A tyrosine at the end of a helix, just ahead of a loop, was the most distinctive residue of the site on the target, the XisI protein from Spirosoma. The binder was a nanobody, numbered here sequentially along its chain. All structures and outcomes were computational, resting on predicted interfaces and not on assays.

Target sequence: MDTVSHYRQLIRHQLTEYASYSVGQPVRDDVVFDSDRDRYMLVSMGWDGLKHIVQPIIRIDIIDEKVWVQEDNTDRSVTDALVAAGIPKQAIVLGFHPEHLRQHTGYAVS

Starting nanobody: QVQLVETGGGLVQPGGSLRLSCTASGFIFSIFGMTWYRQAPGKQRELVAVIRSFDNSTNYTDSVRGRFTISRDNTKNMVYLQMNSLKPEDTAVYYCNVLGSDSWGQGTQVTVSS

The predicted pose of the binder on its target:
Amino acid sequence: MDTVSHYRQLIRHQLTEYASYSVGQPVRDDVVFDSDRDRYMLVSMGWDGLKHIVQPIIRIDIIDEKVWVQEDNTDRSVTDALVAAGIPKQAIVLGFHPEHLRQHTGYAVS
Amino acid sequence: QVQLVETGGGLVQPGGSLRLSCTASGFIFSIFGMTWYRQAPGKQRELVAVIRSFDNSTNYTDSVRGRFTISRDNTKNMVYLQMNSLKPEDTAVYYCNVLGSDSWGQGTQVTVSS
């Protein structure tokens, strides 16, 4: 399995694990995967009383063979989960930071 | 190739206990979440329990919460389901699987009958 195909497998699996926390609840976290464009999301969907919830929780892209964490609204860092699953820090970009701040993170700048 | 073998099923009286085991091979077990499902005759397969890879946190369907416990041993590539206080409605074929997978093995039969 080549490196990028391995990253796709790990990203899909980690987001599936995050979605599994809400199984059976009226507001569910659900995954949306486009493997052809390498766009991966976790989205909260449902009703909290009369309030309709549609909220992106995690967004991960693969761009130029790097894993871009574009959004992480969790209390348990998806970046840490990706590193623990074996994605090296130099392959991860914290896309939620402006570029000039990324050099201070220990992850890839781009 | 992923292989999952379920064992430990059998016949037990109501109120009894069983421990199911699942031996996994063909993948890096420690980085994948694992599940138990069950299927009673004439019913759709249903999720029973989940155990996650990154923190060993768990979830259970309501009908088994407090009675069943999922666990894993990454050194042995094993997933377990401890089933206590068994009821006739727990009668089913039980399957382990990788979280999110749609490929199923043969499972192990659990029958709760007096």

In the starting model, the nanobody's CDR1 met the target's His13, Glu17 and Ala85, while CDR2 covered Glu17, Tyr18, Ser20, Tyr21 and Arg76. CDR3 lay against the same helix, and framework Leu47 rested on the target's Val23. Each design was compared with the running best, initially this nanobody.

The first design, L99F in CDR3, was a predicted loser for binding. The binder's Leu99 had packed against the target's Thr16, Glu17 and Ser20, and with phenylalanine the complex could not be placed reliably. The larger ring may have been hard to accommodate in this arrangement.

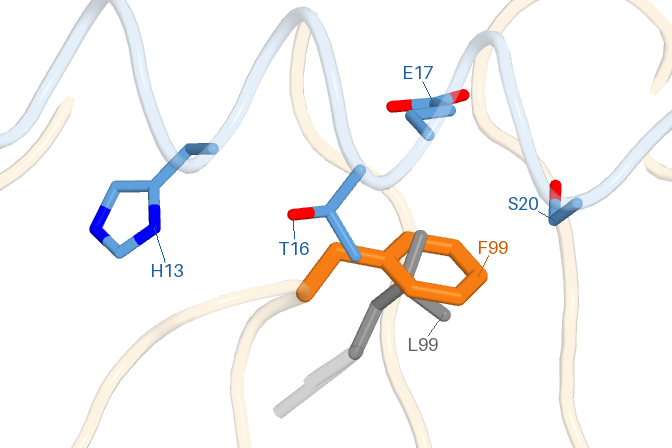
L99F is shown beside target His13, Thr16, Glu17 and Ser20, with the old side chain gray, the new one orange and target residues blue. In every panel, a dashed line is a polar contact in that particular model; some don't hold up in repeat predictions, and the text doesn't count them.

With F32H in CDR1, the running best was expected to remain the better binder. The binder's Phe32 had rested on the target's His13, perhaps giving support that a smaller, more polar ring could not supply here. The variant's orientation was uncertain.

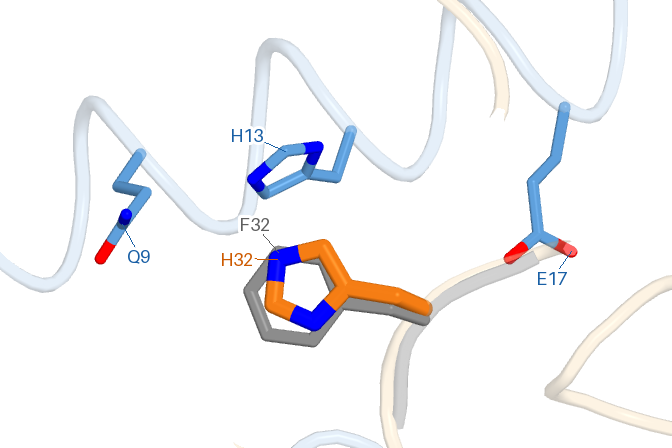
F32H is shown with target Gln9, His13 and Glu17.

V98S in CDR3 appeared detrimental to predicted binding. The binder's Val98 had only grazed the target's His13, so direct contacts offered little explanation for why serine left no dependable pose.

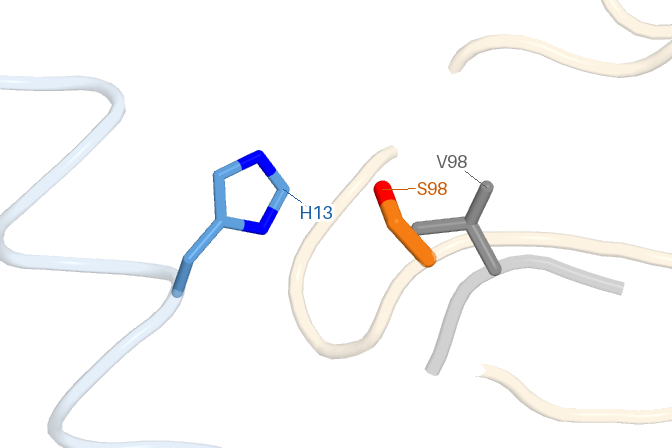
V98S is shown with target His13.

Carrying I31T in CDR1, the binder formed a weaker modelled interaction than the running best. Its Ile31 had packed on the target's Ala85, a nonpolar contact probably less suited to the shorter, hydroxyl-bearing threonine. No clear binding mode emerged.

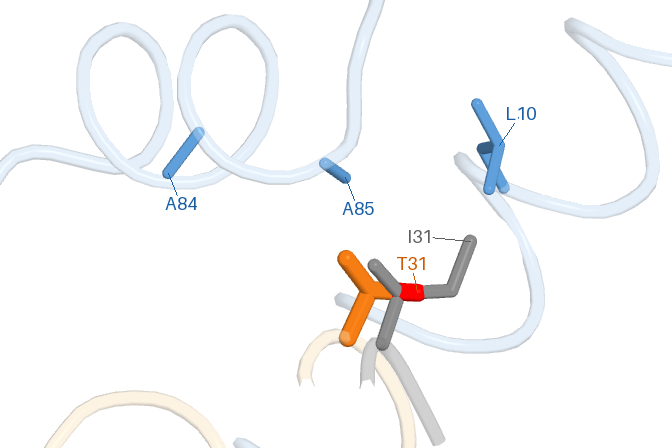
I31T is shown with target Leu10, Ala84 and Ala85.

The F32T variant's affinity was estimated to be lower than that of the running best. Threonine removed the ring that had lain on the target's His13, and its placement was unresolved. Together with F32H, this suggested that the starting pose relied on a large nonpolar face there.

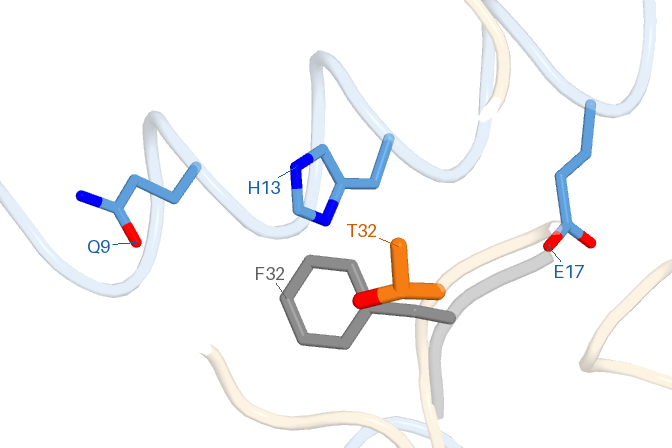
F32T is shown with target Gln9, His13 and Glu17.

F32Y combined with S53Y in CDR2 came out as a predicted loser. The binder's Ser53 had hydrogen-bonded to the target's Glu17 through both backbone and side chain, and a bulky tyrosine may have disrupted this. Phe32, the partner of target His13, also gained a hydroxyl, so the uncertain pose could not be assigned to either edit.

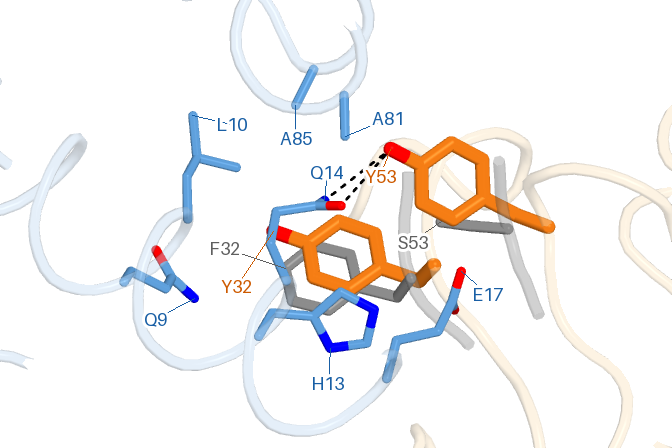
S53Y and F32Y are shown with target residues including His13, Gln14, Glu17 and Ala85.

R52I in CDR2 was expected to leave the running best ahead. The binder's Arg52 had packed along the target's Glu17, Ser20 and Tyr21, hydrogen-bonding to the backbone of Glu17 and Ser20 and to the Ser20 side chain. Isoleucine lacked both the reach and the donors, which plausibly explained the absence of a convincing complex.

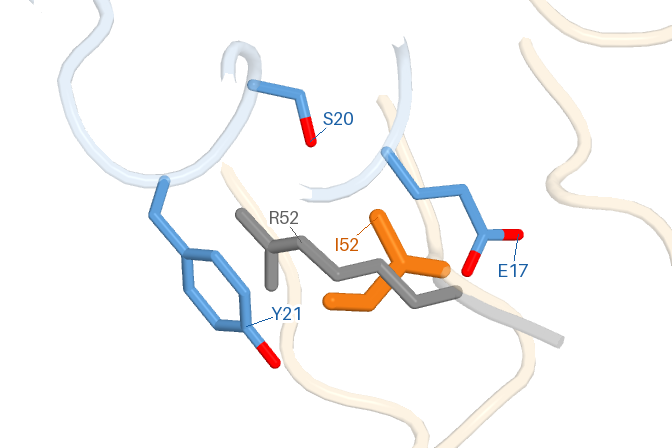
R52I is shown with target Glu17, Ser20 and Tyr21.

F54G in CDR2 together with L99F appeared highly beneficial to predicted binding, and this design became the running best. The binder's Phe54 had packed on the target's Glu17, Tyr18 and Arg76, whereas Gly54 made no persistent contact. Phe99 kept the leucine's partners and added target His13.

The pose also shifted. The binder's Gly33, Arg52 and Ser53 lost backbone-mediated hydrogen bonds with target Glu17. In exchange, its Val50 packed on Ser20, and its Asn59 lay against Tyr21 and bonded to that residue's backbone. Since L99F alone had been unfavorable, removing the ring at 54 may have let the nanobody settle where Phe99 fitted. F54G was not tested alone.

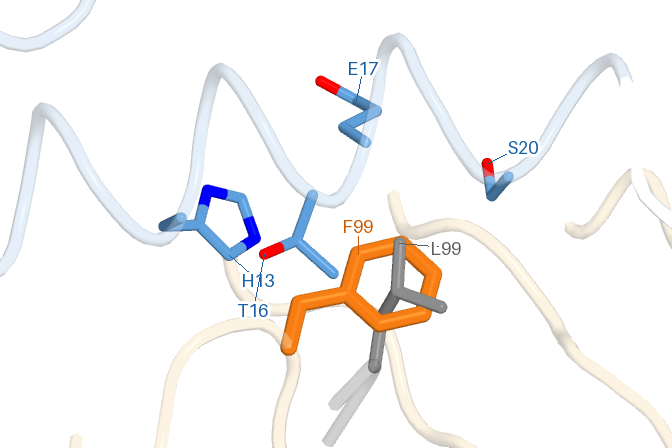
L99F is shown with target His13, Thr16, Glu17 and Ser20.

Carrying F32H on this new background, the binder formed a stronger modelled interaction than the running best, and the edit was kept. Phe32 had touched the target's Gln9 and His13, while His32 retained only His13. A hydrogen bond from framework Arg65 to the target's Gly24 backbone also disappeared. The contacts did not explain the gain, but the reversal from the earlier F32H design suggested that this position's preference depended on the pose.

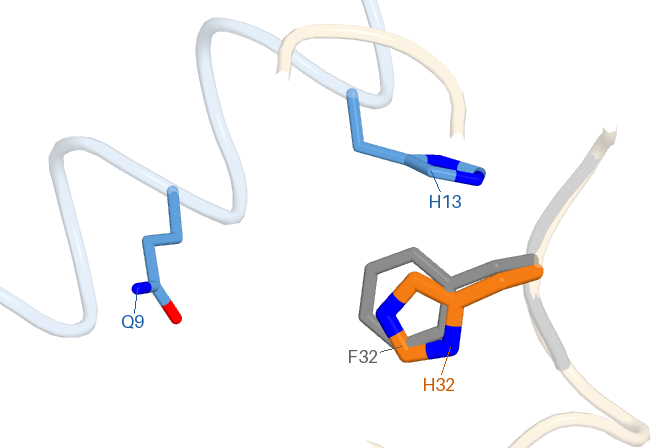
F32H is shown with target Gln9 and His13.

The affinity of the variant with S53T and N59T, both in CDR2, was estimated to be far lower than that of the running best. Position 53 only brushed the target's Glu17 before and after. The binder's Asn59, however, had packed on target Tyr21 and Val23 and hydrogen-bonded to their backbones, while Thr59 merely skimmed Ser20 and Val23. Phe99 also lost its packing on Ser20. The missing amide was the likelier cause, although the edits were not separated.

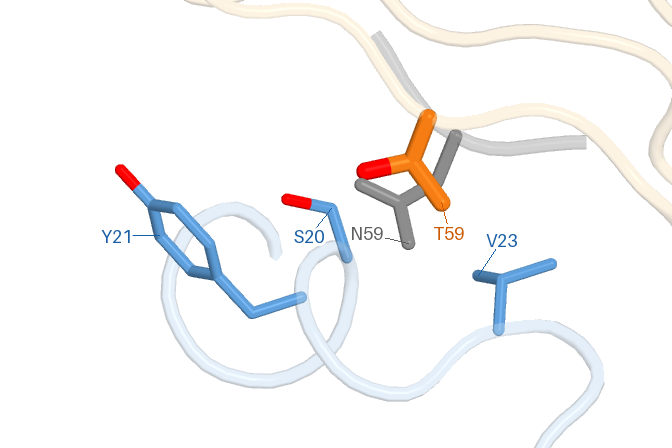
N59T is shown with target Ser20, Tyr21 and Val23.

S57Y in CDR2 paired with N59Q was a heavy loser in the predictions. The binder's Ser57 had made only glancing contact with the target's Tyr21, and no trustworthy pose followed the edits. Tyrosine may have crowded that spot, or glutamine's extra carbon may have carried the amide past its backbone partners.

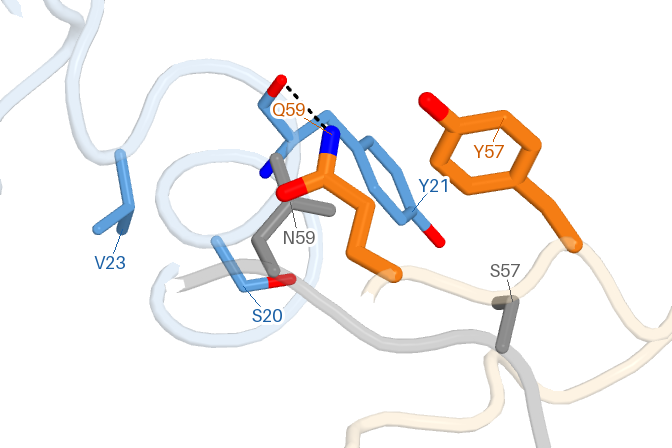
N59Q and S57Y are shown with target Ser20, Tyr21 and Val23.

With F99I, the running best was expected to remain much the better binder. The binder's Phe99 had spanned the target's His13, Thr16, Glu17 and Ser20, and the isoleucine variant could not be docked with confidence. In the shifted pose, a flat ring probably covered these helical turns better than a short, branched side chain.

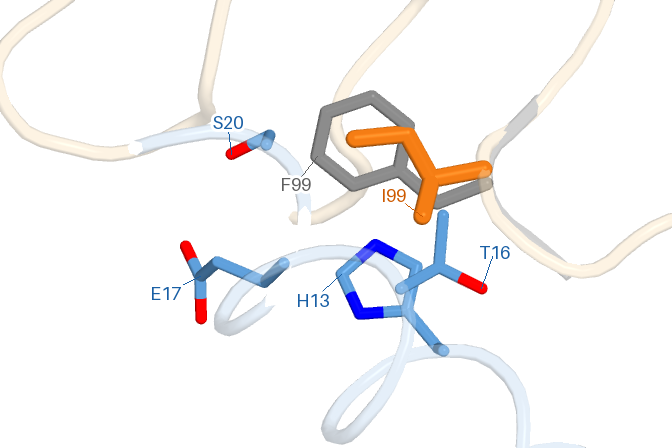
F99I, laid onto the earlier design's pose, is shown with target His13, Thr16, Glu17 and Ser20.

H32S with R52L appeared severely detrimental to predicted binding. Serine removed the ring resting on the target's His13. Leucine could not reproduce the binder arginine's hydrogen bonds to Ser20, and had less length to lay along Glu17 and Tyr21. Either loss could have left the complex as poorly defined as it was.

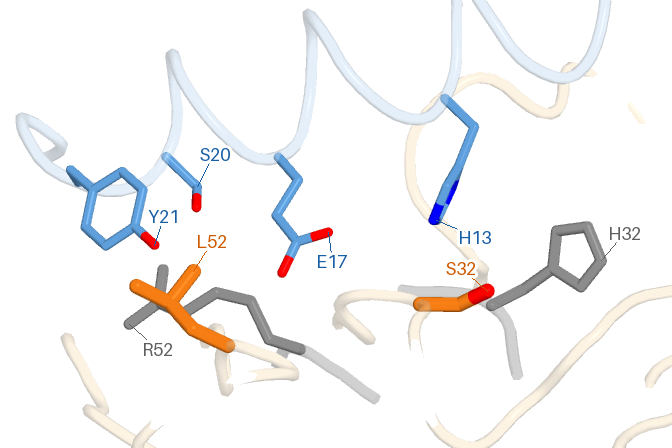
R52L and H32S are shown with target His13, Glu17, Ser20 and Tyr21.

Carrying I31T, the binder formed a stronger computed interaction than the running best and replaced it. Its Ile31 no longer packed on the target's Ala85, and both isoleucine and threonine were only marginally in contact with His13. This may have been why the edit escaped its earlier penalty, though the contacts did not account for the improvement itself.

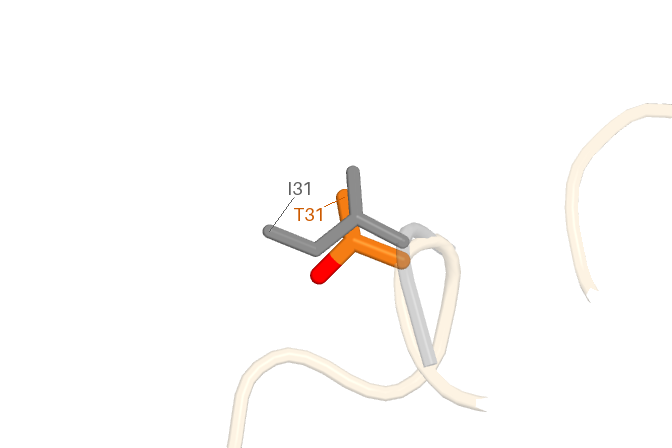
I31T is shown, with no target residue close enough to be drawn.

The N59L variant's affinity was estimated to be far lower than that of the running best, and its pose was indeterminate. Leucine resembled asparagine in size but could not hydrogen-bond to the backbone of the target's Tyr21 and Val23. This single edit pointed to a need for the amide, beyond simple packing.

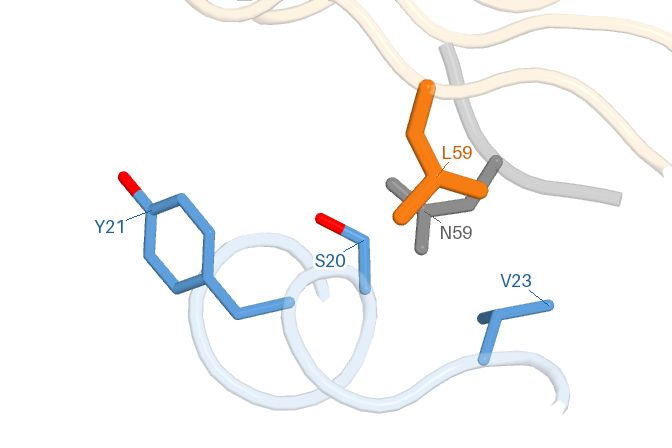
N59L is shown with target Ser20, Tyr21 and Val23.

R52K with N59D was a predicted loser by a wide margin, with no reliable binding mode. Lysine kept the charge but lacked the broad guanidinium of the arginine that had engaged the target's Ser20. Aspartate kept asparagine's shape but could not donate a hydrogen bond to the backbone around target Tyr21 and Val23. Their separate effects remained unknown.

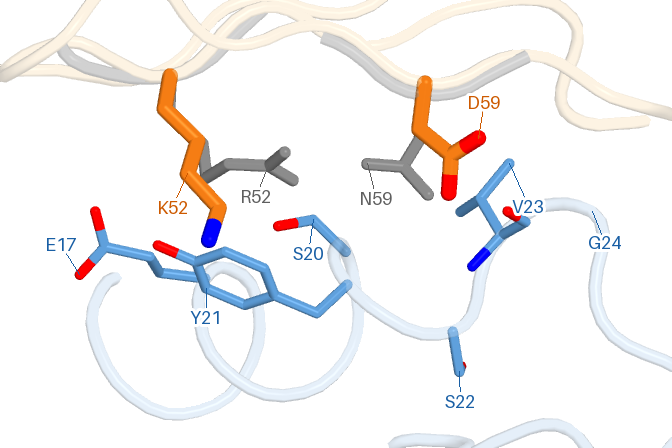
N59D and R52K, laid onto the earlier design's pose, are shown with target Glu17, Ser20, Tyr21, Ser22, Val23 and Gly24.

The best design overall carried I31T, F32H, F54G and L99F. It had a confidently modelled interface and was predicted to bind far better than the starting nanobody.

Its sequence: QVQLVETGGGLVQPGGSLRLSCTASGFIFSTHGMTWYRQAPGKQRELVAVIRSGDNSTNYTDSVRGRFTISRDNTKNMVYLQMNSLKPEDTAVYYCNVFGSDSWGQGTQVTVSS

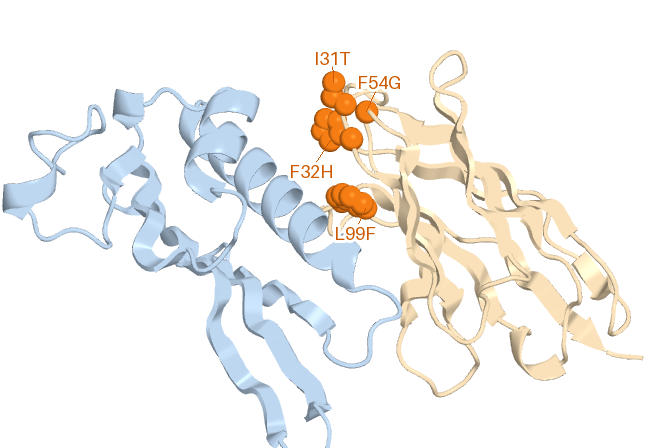
The whole final complex is shown with the target pale blue, the binder pale orange and side chains differing from the start as orange spheres.

The predictions favored a binder that followed the target's helix from Arg12 to Tyr21 and continued onto the adjacent loop. Three binder side chains stood out: an aromatic ring at 99 across His13, Thr16, Glu17 and Ser20; arginine at 52, bonding to Ser20 and packing on Glu17 and Tyr21; and asparagine at 59, bonding to the backbone of Tyr21 and Val23. In support, binder His32 and the Gly33 backbone met target His13, and the Gly100 backbone bonded to Arg12 and Thr16. Binder Val50 packed on Ser20 and Leu47 on Val23, while Arg65 again bonded to the Gly24 backbone.

Glycine at binder position 54 was favored alongside Phe99, and the more polar Thr31 and His32 only after the pose had shifted. The predictions argued against keeping Phe54 with Phe99, using isoleucine at 99, or replacing Arg52 or Asn59. Even conservative replacements at those two positions fared poorly, although they were tried only alongside other edits.